The target was a UBC core domain-containing protein from Coemansia.

Target sequence: MAAALRTKRLLRELRQLKKTPSAHIALDATDSIDRWTVRLRGVKGTLYADEEFTLAFDFPATYPHEAPTVVFVGAVPVHPHIYSNGHICLSILYKYWCPVLTVDAICQSVLSMLSSCEKKSEPHH

Starting nanobody, numbered sequentially along the chain: QVQLQESGGGLVQAGGSLRLSCAVSGISSSEVPMYWYRQAPGKQRELVAIITPDGIKLYADSAKGRFTISRDNTKNTVYLQMDNLKPEDTAVYYCNADVDDEAYWGQGTQVTVSS

Backbone model:
């Protein structure tokens, strides 16, 4: 039951991401239902313009009731809310997760967080 | 009437191979997503593999690299090729289809992998 609901949700999201390509968000080709990678391209006019980053999504067994684990892999943006190990301080991934939020919504939120940055700095420890 | 019938299970030694079949009737297996699930004793049913109408194949972590889903449209049959089998693959394997938001399940086929 729960596994089938997770599977249907992820297939729907995969289909939608492939159907609606974006200059800033691209799902990598994958043969995994459990882990996806998404490439992000920084928005023009921001500190991250033309920079590319990769997000790794890991979907728990209870997705979408629990949030996916989302981290930057490879090149990590220098940002006050992104740790050097790729972990992201973004409330929708934790306290404010809601099952209606999608991979696309997460990617849009991360892009918005990058785009609003006024100074590249590491998070305070 | 949509019916799914699994076959091809059995007892196999670790490292061995099996091919499961799911005979589909009442619908075309190429027009809906087709799934393999498995359930070990005392555990929840878990996804193994998906084949979509347009031929995209997706795998759970436990199956990736070892199992291959495929479809033969002339026989209206979906297959799961299982290689390098491990004792933890021991389970009842179920074929599943989702037609107009209704789930259809086969009766399952037992796979037992001995060490």
């Amino acid at each position: 039951m729960a596994a089938a609901l997770r599977t249907k949700r992820l297939l729907r999201e995969l289909r939608q991401l492939k159907k609606t390509p974006s200059a800033h968000i691209a799902l990598d080709a994958t043969d995994s239902i459990d882990r996806w990678t998404v490439r992000l391209r920084g928005v023009k006019g921001t500190l991250y313009a033309d920079e590319e980053f990769t997000l790794a999504f890991d979907f728990p067994a209870t997705y979408p009731h629990e949030a996916p684990t989302v981290v930057f892999v490879g090149a990590v943006p220098v940002h006050p809310h992104i740790y050097s190990n790729g972990h992201i301080c973004l409330s929708i991934l934790y306290k404010y997760w809601c099952p209606v939020l999608t991979v696309d919504a997460i990617c849009q939120s991360v892009l918005s967080m990058l785009s609003s940055c006024e100074k590249k700095s590491e998070p305070h420890h | 009437q949509v019916q799914l019938q699994e076959s091809g299970g059995g007892l196999v030694q670790a490292g061995g191979s099996l091919r499961l079949s799911c005979a589909v009737s009442g619908i075309s297996s190429s027009e809906v997503p087709m799934y393999w699930y498995r359930q070990a004793p005392g555990k929840q049913r878990e996804l193994v593999a998906i084949i979509t109408p347009d031929g995209i194949k997706l795998y759970a972590d436990s199956a990736k690299g070892r199992f291959t889903i495929s479809r033969d449209n002339t026989k209206n049959t979906v297959y799961l090729q299982m290689d390098n089998l491990k004792p933890e693959d021991t389970a009842v394997y179920y074929c599943n289809a989702d037609v107009d938001d209704e789930a259809y399940w086969g009766q399952g086929t037992q796979v037992t992998v001995s060490s």

All structures here, and every gain, loss or tie in binding, were computed rather than measured.

The first mutant, D to Y at binder position 98, was predicted to bind more loosely than the starting design. In CDR3, the aspartate had rested against the target's K8 and formed a salt bridge with it, whereas tyrosine only grazed target A4. Losing the charge pair probably hurt, and the starting sequence remained the working design.

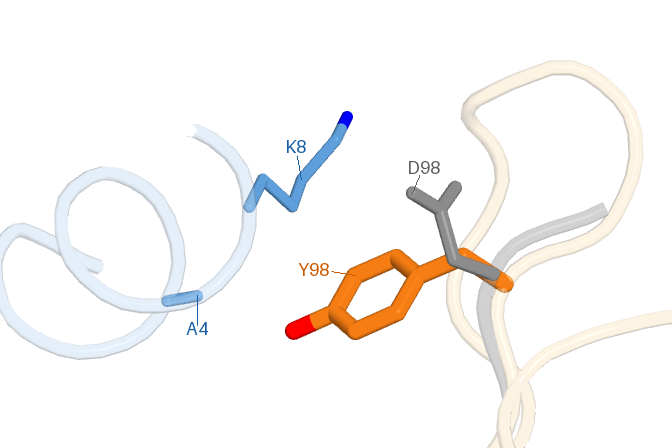
D to Y at position 98 near target A4 and K8, with the old side chain gray, the new one orange and target residues blue. Throughout, dashed lines are the polar contacts of just the one model drawn; the text goes by what most predictions agree on, which may be fewer bonds.

With A to D at position 103, predicted affinity was higher. This CDR3 alanine had made no lasting contact, but aspartate formed a salt bridge with target K8, plausibly giving that helix lysine a useful second partner. The binder's Y37 also picked up target M1. This mutant became the working design.

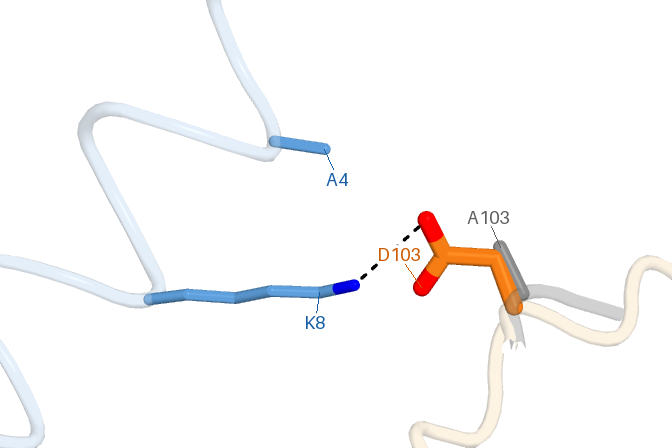
A to D at position 103, with target A4 and K8.

When D to E at position 54 and K to I at position 57 were made together in CDR2, modelled affinity climbed. The longer glutamate turned a glancing contact with target R15 into a salt bridge, while residue 57 only brushed target T30 and D31, as before. Elsewhere, binder I56 settled against target L14, and binder D98 let go of K8. Neither substitution could be credited alone, and both were carried forward.

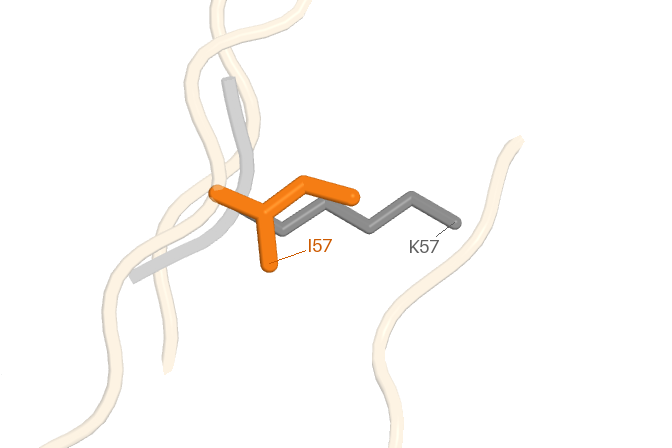
K to I at position 57, with no target residue close enough to draw.

Changing L to I at position 58 and Y to N at position 59 greatly weakened predicted affinity. In CDR2, L58 had nestled among target L14, T30, D31, S32 and I33, but isoleucine reached only S32 and I33. Y59 had lain against target D31 and made backbone-to-backbone hydrogen bonds with D31 and I33, whereas asparagine merely skimmed D31. The pair seemed to loosen the hold on this target loop and was dropped.

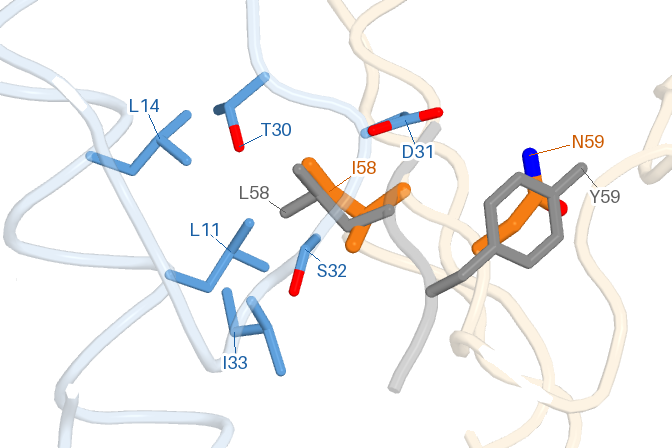
L to I at position 58 and Y to N at position 59, with target L11, L14 and T30 to I33.

The mutant with Y to F at position 35 and L to I at position 58 was predicted to bind more loosely than the working design. In CDR1, phenylalanine kept the tyrosine's contacts with target T7 and L11. Isoleucine again lost target L14, T30 and D31, and the neighbouring binder Y59 lost its backbone bond to D31. Isoleucine branches closer to the backbone than leucine, a shape that may have fitted poorly here.

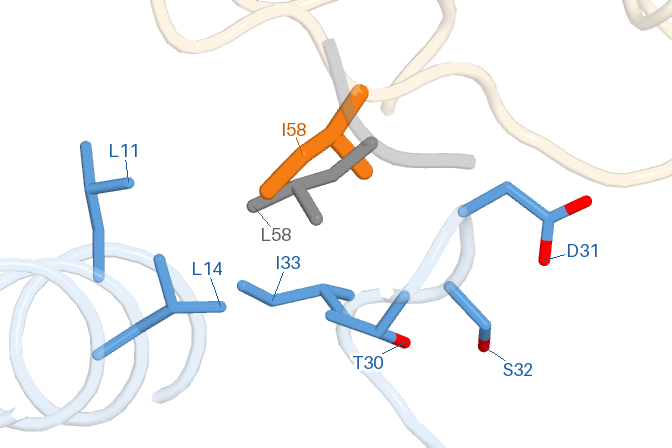
L to I at position 58, with target L11, L14 and T30 to I33.

For L to S at position 58 alone, computed affinity was lower. Serine hydrogen-bonded to the backbone of target T30 and I33 and still touched I33, but gave up the rest of leucine's packing, including L14. The new polar bonds apparently could not replace a larger nonpolar side chain.

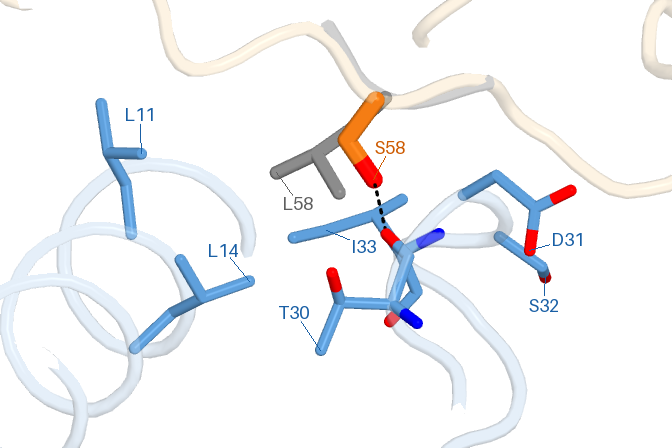
L to S at position 58, with target L11, L14 and T30 to I33.

Where E was changed to V at position 102, predicted affinity was preserved. Neither residue at this CDR3 site held a steady contact with the target. Binder D98 regained its salt bridge with target K8 without evident benefit, and the working design stayed as it was.

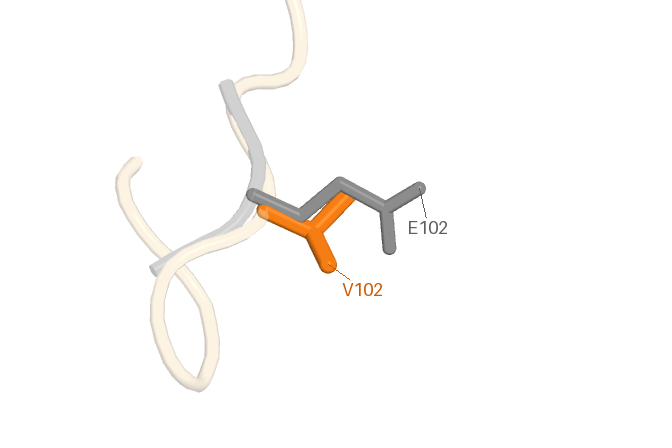
E to V at position 102, with no target residue close enough to draw.

Pairing P to N at position 53 with Y to I at position 59 sharply reduced modelled affinity. In CDR2, N53 gained a hydrogen bond to target R15, which proline had only brushed. I59 kept the backbone bond to target D31 but lost the one to I33, along with the tyrosine's packing on D31. Binder D61 also lost its salt bridge with target R35. These losses probably outweighed the new bond.

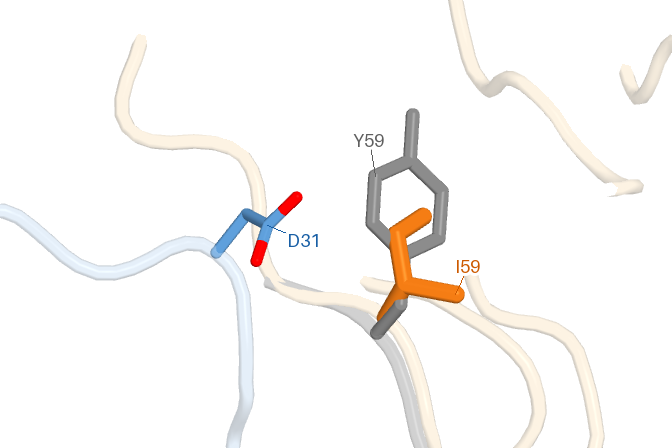
Y to I at position 59, with target D31.

With Y to Q at position 59 and D to S at position 101, the binder was predicted to hold the target more loosely. Residue 101, in CDR3, hardly touched target K8 in either form. Glutamine kept both backbone bonds, but neither it nor binder K64 lay against target D31 any longer. This suggested that the tyrosine offered something beyond its backbone.

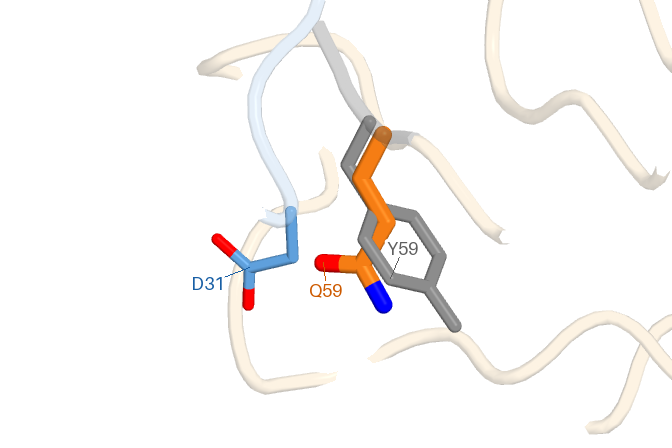
Y to Q at position 59, with target D31.

Predicted affinity was far lower for the mutant combining E to D at position 54 with L to G at position 58. The shorter acid still formed a salt bridge with target R15. Glycine, having no side chain, left only faint contacts with target D31 and I33 where leucine had spanned helix and loop, making it the likelier cause.

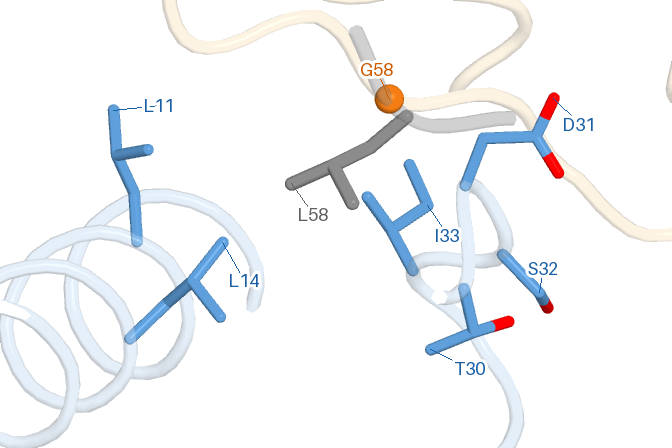
L to G at position 58, with target L11, L14 and T30 to I33.

When P was changed to D at position 33, computed affinity rose. This CDR1 residue kept its contact with target L11 and added a salt bridge to R15, which binder E54 already engaged. Binder D98 also recovered its bridge to target K8, although binder Y35 slipped off L11. Another acid seemed to suit this positively charged face of the helix, and the mutant became the working design.

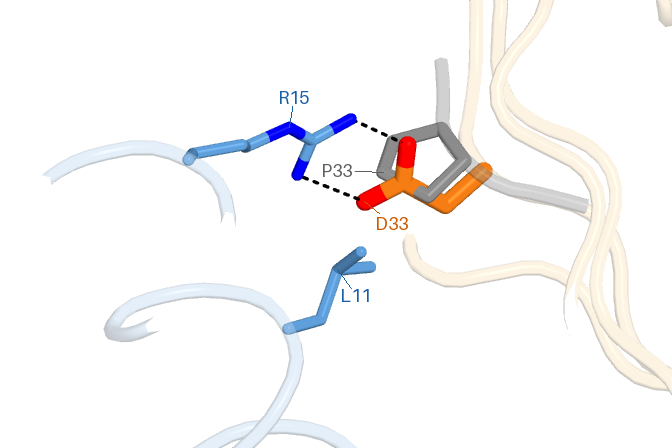
P to D at position 33, with target L11 and R15.

Substituting D to Y at position 33 and Y to H at position 59 weakened predicted affinity considerably. Y33 still touched target L11 but offered R15 a hydrogen bond in place of a salt bridge, and binder E54 lost its bridge too. Histidine kept the backbone bonds without resting on target D31. Either the lost charge pairs or the lost packing could have contributed.

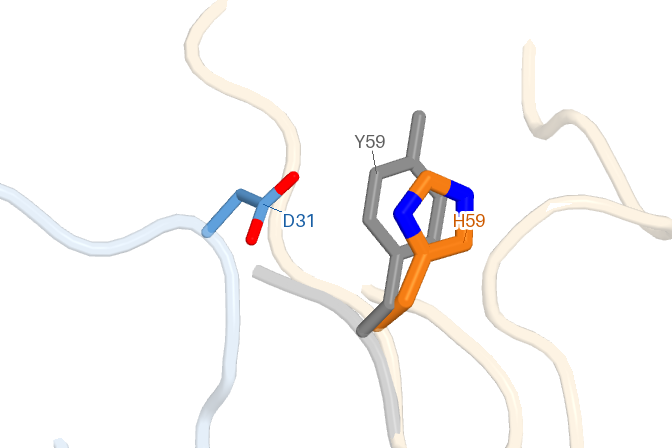
Y to H at position 59, with target D31.

The mutant carrying Y to F at position 35 and D to S at position 103 was predicted to bind much like the working design. Phenylalanine kept target T7 and regained L11, so the hydroxyl looked dispensable. Serine gave up the salt bridge to target K8, which binder D98 still engaged. The two effects may have been small or may have cancelled, and neither substitution was kept.

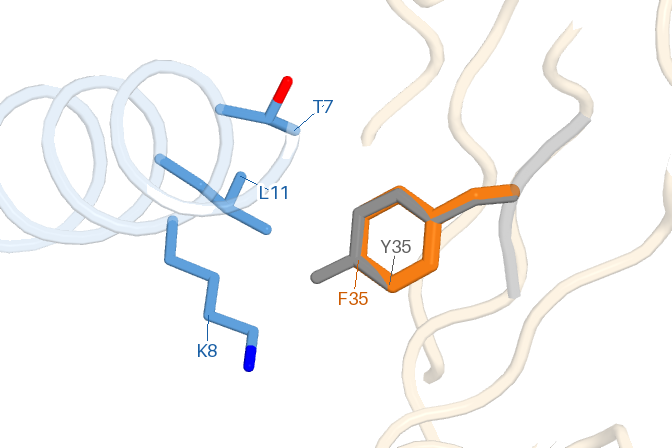
Y to F at position 35, with target T7, K8 and L11.

With E to M at position 54 and Y to R at position 59, modelled affinity was much lower. Uncharged methionine lost the salt bridge to target R15 and found no other steady partner. Arginine kept the backbone bonds and traded the tyrosine's packing on target D31 for a salt bridge. Binder T52 and I56 also came away from target L11 and L14, respectively, and the new charge pair was apparently too little compensation.

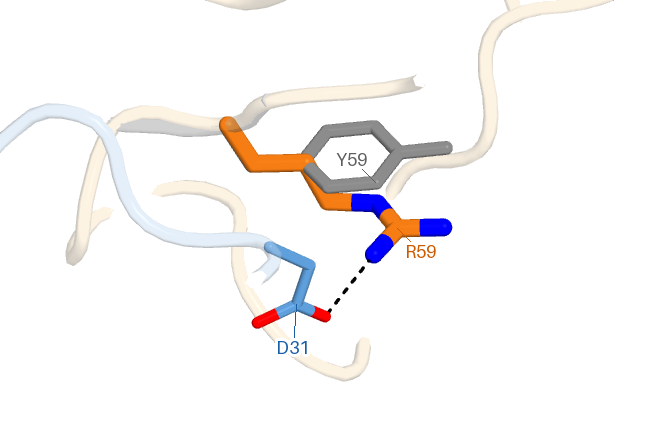
Y to R at position 59, with target D31.

Where E was changed to D at both binder positions 31 and 54, predicted affinity held steady. Residue 31, in CDR1, had no stable contact either way, and D54 kept the salt bridge with target R15. Binder Y59 stopped packing against the target's D31, so that contact alone seemed unlikely to explain the tyrosine's value. The working design was retained.

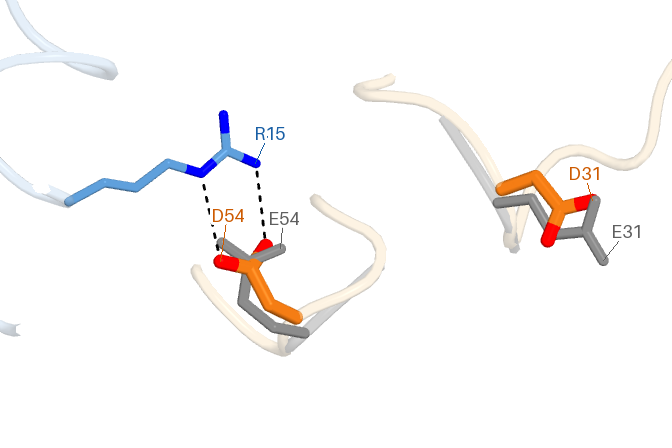
E to D at binder positions 31 and 54, with target R15.

Changing S to A at position 29 left computed affinity essentially as it was. Neither side chain at this CDR1 position engaged the target, so removing the hydroxyl presumably cost the interface nothing. The substitution was not adopted.

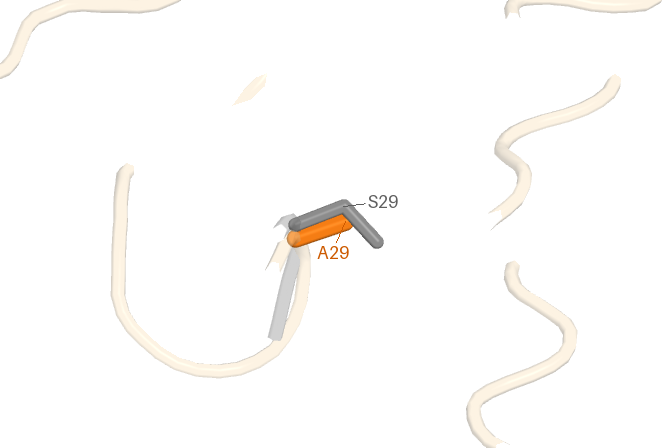
S to A at position 29, with no target residue close enough to draw.

A mutant with T to K at position 52 and L to I at position 58 was predicted to bind far more loosely. In CDR2, threonine had sat against target L11, whereas lysine found no lasting contact, and binder D33 lost its salt bridge to target R15. A long, positive side chain may have been unwelcome near that arginine. Isoleucine again reached only target S32 and I33, so the blame could not be assigned to one substitution.

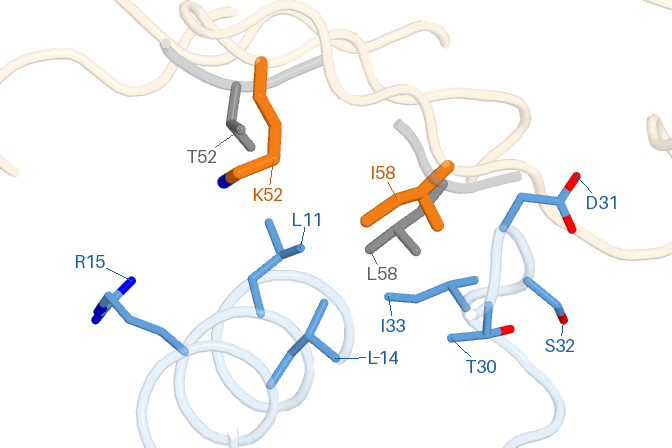
T to K at position 52 and L to I at position 58, with target L11, L14, R15 and T30 to I33.

For E to D at position 54 on its own, predicted affinity was about the same. Both acids formed the salt bridge with target R15, suggesting that charge mattered more than length in this design. That left the earlier gain from changing positions 54 and 57 without a clear explanation. E54 stayed.

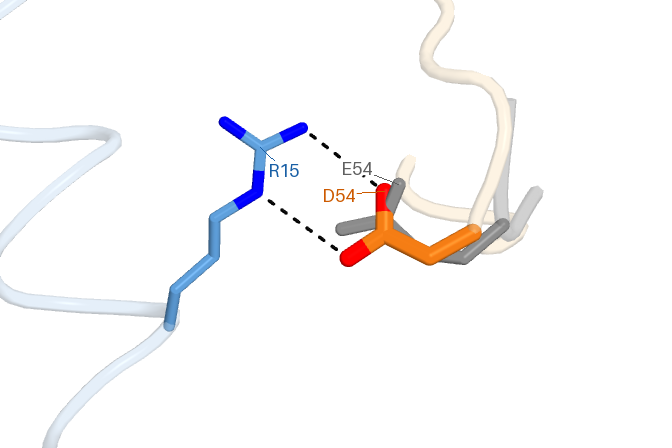
E to D at position 54, with target R15.

When E to D at binder position 31 was made alone, modelled affinity was again preserved. Neither acid had a steady partner on the target, which fitted the lack of effect, and the working design was unchanged.

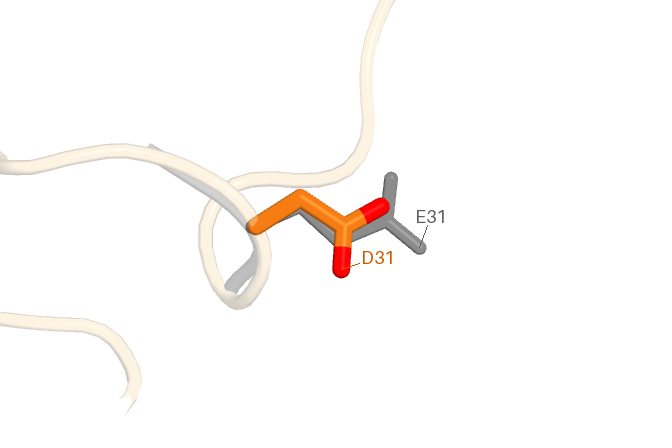
E to D at binder position 31, with no target residue close enough to draw.

The best design overall carried P to D at position 33, D to E at position 54, K to I at position 57 and A to D at position 103. It was predicted to bind far better than the starting nanobody, and its interface was modelled with confidence.

Final sequence: QVQLQESGGGLVQAGGSLRLSCAVSGISSSEVDMYWYRQAPGKQRELVAIITPEGIILYADSAKGRFTISRDNTKNTVYLQMDNLKPEDTAVYYCNADVDDEDYWGQGTQVTVSS

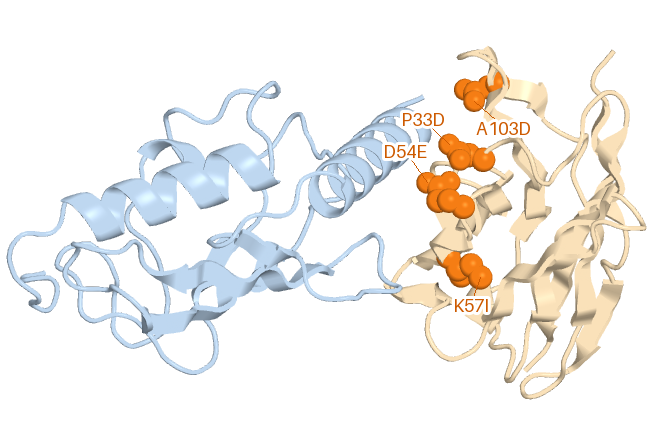
The whole final complex, with the target pale blue, the binder pale orange and the side chains that differ from the start as orange spheres.

The predictions favored a binder that met the target helix's positive charges with acids: D33 and E54 for target R15, and D98 and D103 for target K8. Adding aspartate at 33 or 103 helped on its own, while exchanging D98 for tyrosine hurt. In the final design, either acid served at 54, and D103 could be given up when Y35 also became phenylalanine.

At the target loop from T30 to I33, the predictions favored leucine at binder position 58, which also reached target L14, and tyrosine at 59, with its backbone bonded to the loop. Every mutant that replaced either fared worse, although Y59 was never changed alone. Around them, the binder's aromatic Y35, nonpolar L47, I50 and I56, and small T52 covered target T7, L11, L14 and I33. Framework residues D61 and K64 paired with target R35 and D31, respectively, and Y37, R45 and W105 met the target's N terminus.

The substitutions tried at binder positions 29, 31 and 102 made little predicted difference. The changes to avoid were a smaller or differently branched residue at 58, the loss of Y59 and, on the evidence of paired substitutions only, a lysine at 52 or the removal of an acid facing target R15.